# Point mutations in a minibinder against the acetolactate synthase small subunit

The starting design is a 63-residue minibinder that sits on the acetolactate synthase small subunit. Its second helix lies against a target helix, while its first strand pairs with a target strand through backbone hydrogen bonds.

Target: MSQNGNEPRKHTIAVLVENKFGVLSRVAGLFSARGYNIESLSVGETLDATVSRMTIVVHGDEFVIEQVMKQLHKLIDVIKVSDLTDDDHVERELMLIRINAEPQHRAEILRTADIFRAKVVDVTPLSFTLEATGDEEKLEALIELLRPMGIQELVRTGKVAIARGPKTRARKTVEPPKRPRVPDDPRVVGFAD

Starting binder: MLTPKERFQKAARRYARRLREAGLTEDAEKALEAFESLWKSMPPESYISLQYKGLSFFYTIRR

Predicted structure:
């Protein structure tokens, strides 16, 4: 049961587009003209080099997001728009963070990195730089644990997101085998749900 | 000293120049339009990660 969506929140929107810079200009123009906020934008080619996928994180209530979805879909060269926010999906973002590593902080930084499975990718006499990947909750939690030691610099890529694959494959009902299974198209595999 | 907007504009023009050097002159003009609009739509600490025909642009918005 969906809630009344009057309160703004983050939405993760995937947009499949033709791989032309003009479509990015039109998408960006739509957001700026209407005052919509983009919290991150990631764009990359799909397996088909003529098609790109944008992952846009937008802050708005459900009515605003419904309009964003409709207007994106009407743009030239937009192939598909999906709101992944409440759908089962996988998202990841890469972060690099440099922390003050004076002697009193080093052991805790290393323990924290180990707990979050972050990697130490650079060491200087007074700093450690960590690489972390994960969803927003993981990265925010890591940032908050490291903040008391002194964050010198933080760089984030913004997330990419993809719908999860189906959890259960639809199954075709199997007929008793003896009787000719004829060339009804057997390419037939599948299931419901 | 450059303001945050001037720093972003400089990065955007550098990326557009790379597109022109790759023979993508119309794309370079569209990119400048897109980046101007993205600047207006993206709050501080938001992120751009863009790959287009082997040319990448990564930027953290500062204001």
């Amino acid at each position: 049961m969906s809630q009344n969506g009057n309160e703004p929140r983050k939405h993760t929107i995937a947009v499949l587009v033709e791989n032309k810079f003009g479509v990015l200009s039109r998408v960006a123009g739509l957001f700026s003209a209407r005052g919509y906020n983009i919290e991150s934008l990631s764009v990359g080619e799909t397996l088909d080099a003529t098609v790109s996928r944008m992952t846009i994180v937008v802050h708005g209530d459900e009515f605003v997001i419904e309009q964003v979805m409709k207007q994106l879909h009407k743009l030239i060269d937009v192939i598909k728009v999906s709101d992944l926010t409440d759908d089962d999906h996988v998202e990841r973002e890469l972060m690099l963070i440099r922390i003050n590593a004076e002697p009193q902080h080093r052991a805790e930084i290393l323990r924290t990195a180990d707990i979050f499975r972050a990697k130490v990718v650079d060491v200087t006499p007074l700093s450690f730089t960590l690489e972390a990947t994960g969803d927003e909750e993981k990265l925010e939690a890591l940032i908050e644990l490291l903040r008391p030691m002194g964050i010198q610099e933080l760089v984030r890529t913004g997330k990419v997101a993809i719908a999860r694959g189906p959890k259960t494959r639809a199954r075709k009902t199997v007929e008793p085998p003896k009787r000719p299974r004829v060339p009804d198209d057997p390419r037939v595999v599948g299931f419901a749900d | 000293m450059l303001t945050p907007k001037e720093r972003f504009q400089k990065a955007a023009r550098r990326y557009a120049r790379r597109l022109r050097e790759a023979g993508l002159t119309e794309d370079a003009e569209k990119a400048l339009e897109a980046f101007e609009s993205l600047w207006k739509s993206m709050p501080p600490e938001s992120y751009i990660s863009l790959q287009y025909k082997g040319l990448s642009f990564f930027y953290t918005i500062r204001r």

Every complex here is modelled, so both contacts and binding outcomes are predictions rather than measurements. Each mutant changes one binder residue in the best design so far and is compared with that design.

## Ala31Phe

Ala31, in the second helix, touches target Phe21. With phenylalanine here, predicted binding is about the same. The ring also reaches target Leu24, but binder Leu38 loses target Leu41, so gains and losses may cancel.

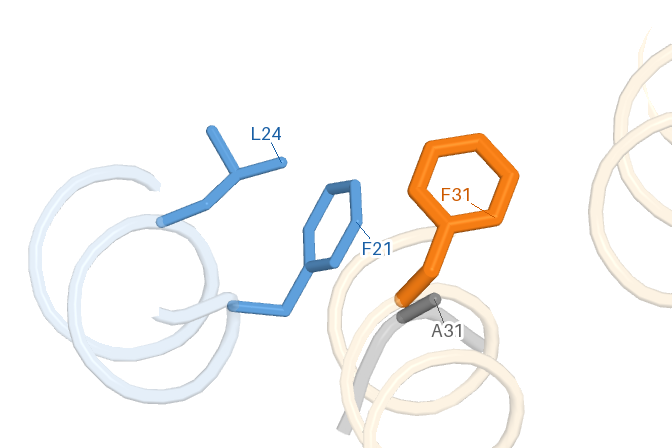
Ala31Phe beside target Phe21 and Leu24, with the old side chain gray, the new one orange and target residues blue. These views use one predicted model apiece and draw its polar contacts as dashes; the discussion ignores those that don't recur across predictions.

## Glu33Lys

Glu33, on the same helix, hydrogen-bonds to target Ser25. Reversing its charge is expected to leave affinity much as it is. Lysine only grazes Ser25, which suggests the bond is dispensable.

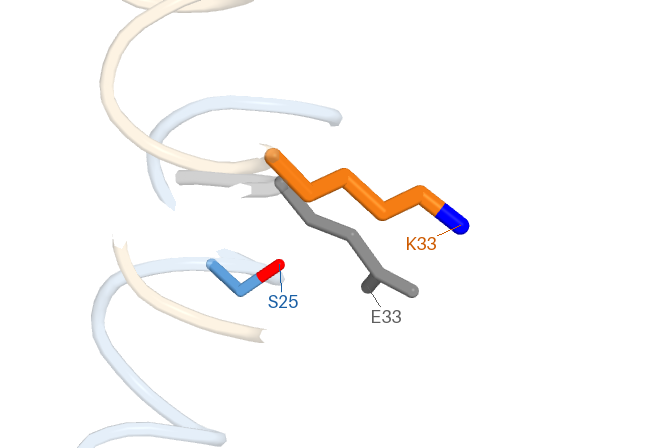
Glu33Lys beside target Ser25.

## Tyr52Thr

Tyr52, in the first strand, rests against target Asn19, Lys20 and Phe21. The threonine mutant is far less likely to bind, by the model. It has no reliable pose to inspect, but a short, branched side chain probably cannot cover the patch as the ring does.

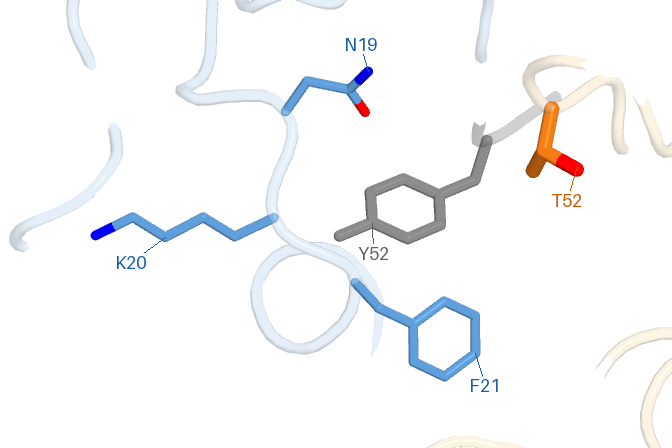
Tyr52Thr with target Asn19, Lys20 and Phe21.

## Met42Phe

Met42, in the loop between the second helix and first strand, contacts target Ile38 and Ser40. Phenylalanine makes little difference to predicted binding. It keeps only the Ile38 contact, and one bulky hydrophobic residue seems about as suitable as the other.

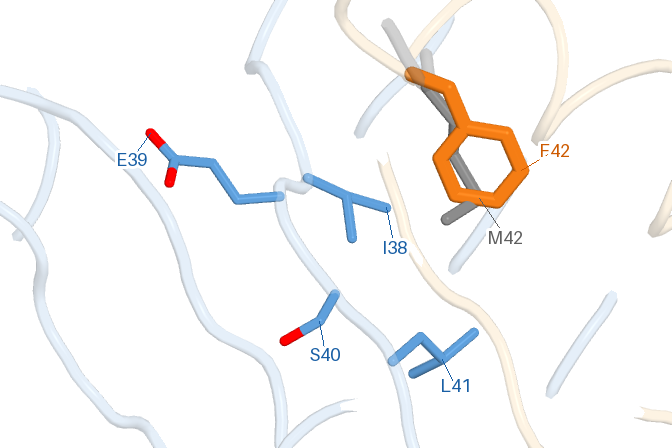
Met42Phe with target Ile38, Glu39, Ser40 and Leu41.

## Met42Ser

The same methionine, against target Ile38 and Ser40, now becomes serine. Predicted binding is stronger, and the mutation is carried forward. Serine itself hardly meets the target, but binder Pro43 gains contacts with target Ile38 and Glu39, and binder Ser49 hydrogen-bonds to the backbone of target Thr157. A small residue may let the loop settle closer.

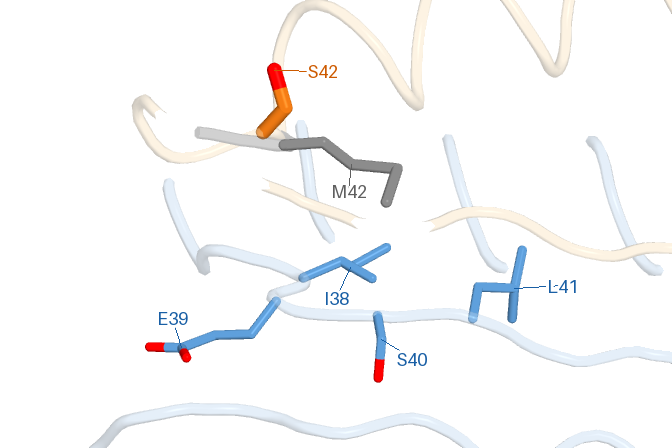
Met42Ser with target Ile38, Glu39, Ser40 and Leu41.

## Gln51Asn

Gln51, in the first strand, pairs with target Val43 backbone to backbone. Shortening it has no clear effect on expected affinity. The pairing survives, presumably because it does not involve the side chain.

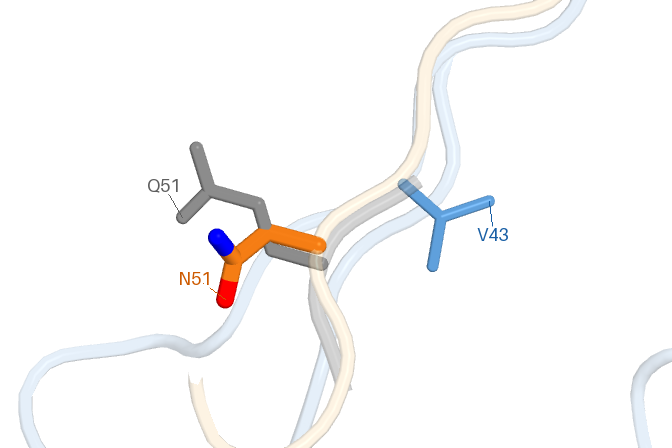
Gln51Asn opposite target Val43.

## Ser41Ala

Ser41 ends the second helix, touching target Phe31 and Ile38 and hydrogen-bonding to the backbones of target Ser32 and Ile38. With alanine the modelled interface improves, so this mutation joins Met42Ser in the best design so far.

Alanine trades the Ser32 bond for packing and keeps the other contacts, while binder Ser46 gains hydrogen bonds to the backbones of target Ile38 and Glu39. A helix-favoring methyl group probably suits this partly hydrophobic spot better than a hydroxyl.

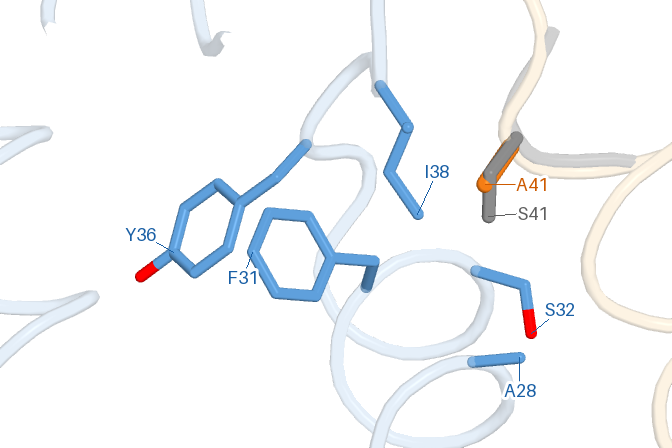
Ser41Ala among target Ala28, Phe31, Ser32, Tyr36 and Ile38.

## Asp27Tyr

Asp27, early in the second helix, lies against target Phe21. Tyrosine is predicted to impair binding. It still touches Phe21, and binder Glu26 joins it, but binder Tyr15, Ala31 and Leu50 all lose that contact. The added ring appears to disrupt an existing cluster.

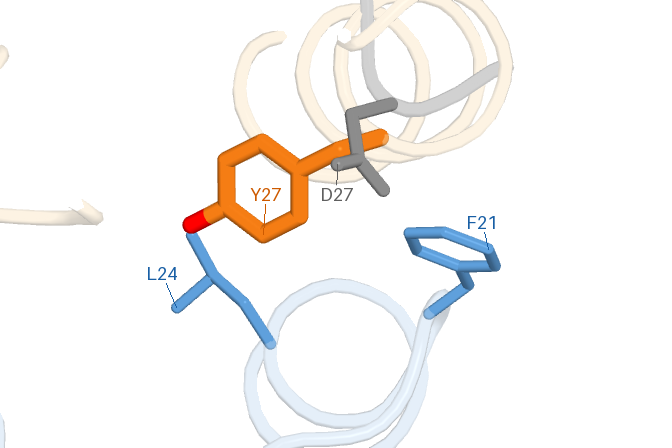
Asp27Tyr near target Phe21 and Leu24.

## Lys30Asn

Lys30, a helical turn along, touches target Phe21 and Gly22. By the model, the asparagine mutant is about as likely to bind. Both contacts remain, so lysine's length seems unnecessary.

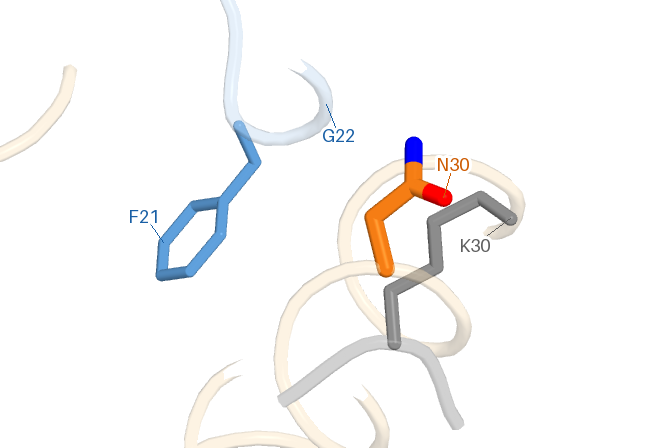
Lys30Asn beside target Phe21 and Gly22.

## Ala34Thr

Ala34, in mid-helix, faces target Phe21, Leu24 and Ser25. Predicted binding holds steady with threonine. It keeps these contacts and adds a hydrogen bond to Ser25, but losses elsewhere, including binder Tyr15 against target Phe21, may offset the gain.

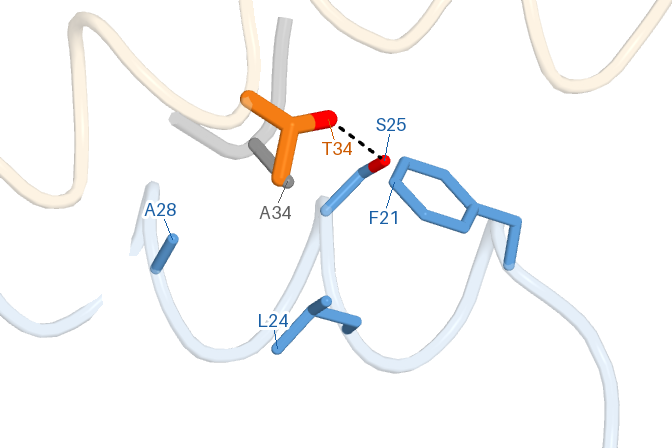
Ala34Thr facing target Phe21, Leu24, Ser25 and Ala28.

## Leu38Ala

Leu38 reaches from the second helix to target Ala28 and Leu41. Trimming it to alanine is expected to reduce affinity. Alanine scarcely reaches Ala28 and misses Leu41, probably leaving a hydrophobic gap between the target's helix and strand unfilled.

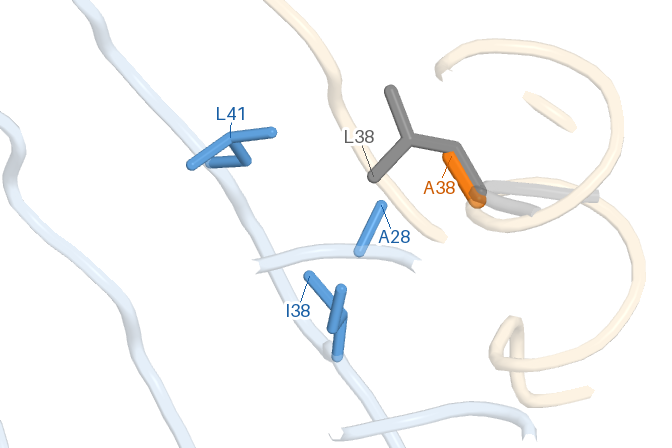
Leu38Ala with target Ala28, Ile38 and Leu41.

## Lys30Glu

Lys30, still against target Phe21 and Gly22, now takes the opposite charge. Expected affinity is essentially unchanged. Glutamate keeps both contacts, as asparagine does, so charge seems to matter little here.

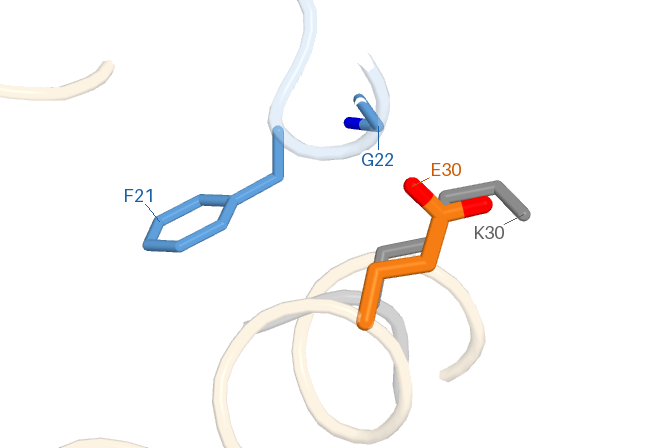
Lys30Glu beside target Phe21 and Gly22.

## Ser42Glu

Ser42, in the loop, only brushes target Asn37 and Ile38. With glutamate, the modelled interface deteriorates sharply. The new residue skims target Tyr36 and Asn37, while binder Ala41 loses its packing against target Phe31 and Ser32 and its backbone bond to target Ile38.

Methionine and phenylalanine both allow that bond, so size alone is an unlikely cause. The negative charge, perhaps repelled by target Glu39, may push the helix end away.

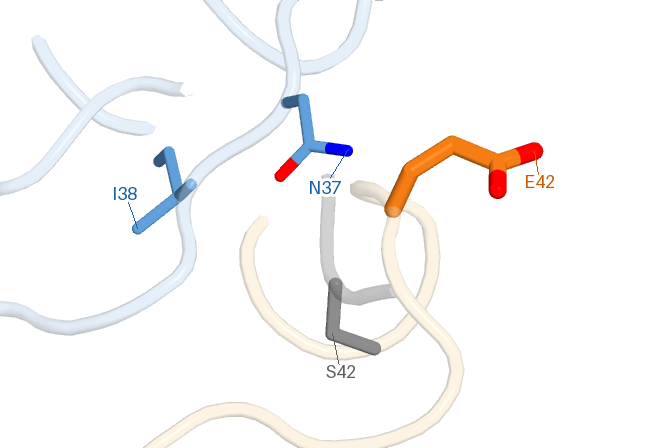
Ser42Glu near target Asn37 and Ile38.

## Gln51Trp

Gln51, bonded through its backbone to target Val43, becomes tryptophan. Predicted binding stays about level. The bond persists with a large side chain as with a small one, suggesting that the backbone does the work.

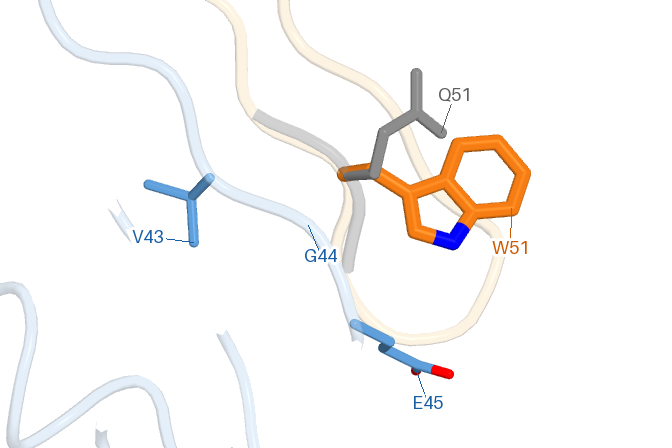
Gln51Trp with target Val43, Gly44 and Glu45.

## Glu45Asn

Binder Glu45 begins the first strand and makes only glancing contact with target Glu39. Predicted binding is weaker with asparagine, which has no consistent target contact. Binder Pro43 loses target Ile38 and Glu39, and binder Ser46 loses its bond to that glutamate's backbone. The effect may be indirect, through the shape of the adjoining loop.

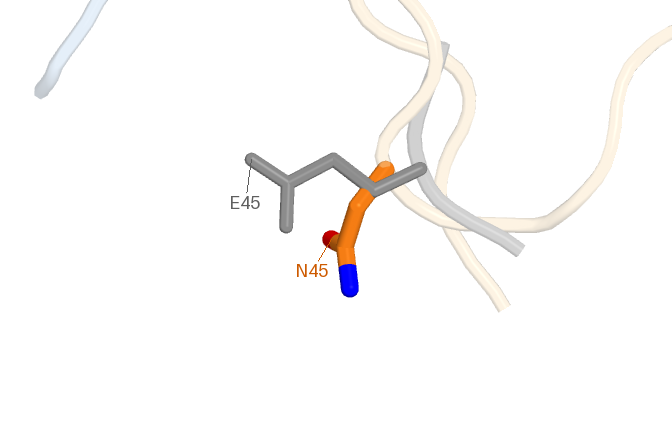
Glu45Asn, with no target residue close enough to draw.

## Lys40Gln

Lys40, late in the second helix, is just within reach of target Ser32. Glutamine is predicted to make no real difference to binding. It is just as marginal a partner for Ser32, which probably explains the tolerance.

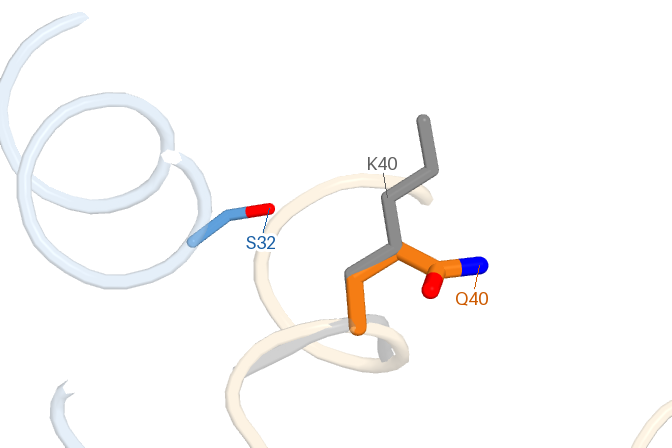
Lys40Gln near target Ser32.

## The best design and what the target wants

The best design overall carries Ser41Ala and Met42Ser, and its predicted binding is far stronger than the starting design's. In its confidently modelled interface, the second strand also takes part, with binder Phe58, Thr60 and Arg62 meeting target Val155, Arg156 and Leu154, respectively.

Final binder: MLTPKERFQKAARRYARRLREAGLTEDAEKALEAFESLWKASPPESYISLQYKGLSFFYTIRR

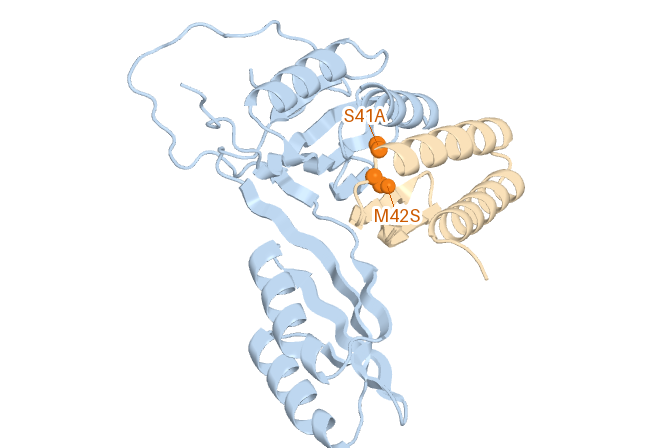
The final complex, with the target pale blue, the binder pale orange and the side chains changed by Ser41Ala and Met42Ser as orange spheres.

The predictions favor a binder strand paired with the target backbone from Glu39 to Val43, supported by a large ring like Tyr52 over target Asn19 to Phe21 and a hydrophobic side chain like Leu38 reaching target Ala28 and Leu41. Where the binder's helix turns into the loop, they favor small, neutral residues, alanine at 41 and serine at 42, with Glu45 retained just beyond.

Binder positions 30, 31, 33, 34, 40 and 51 accept the mutations tried without a clear predicted gain. The changes to avoid, by the model, are shrinking Leu38 or Tyr52, crowding target Phe21 with a ring at binder position 27, and disturbing the loop with glutamate at 42 or asparagine at 45.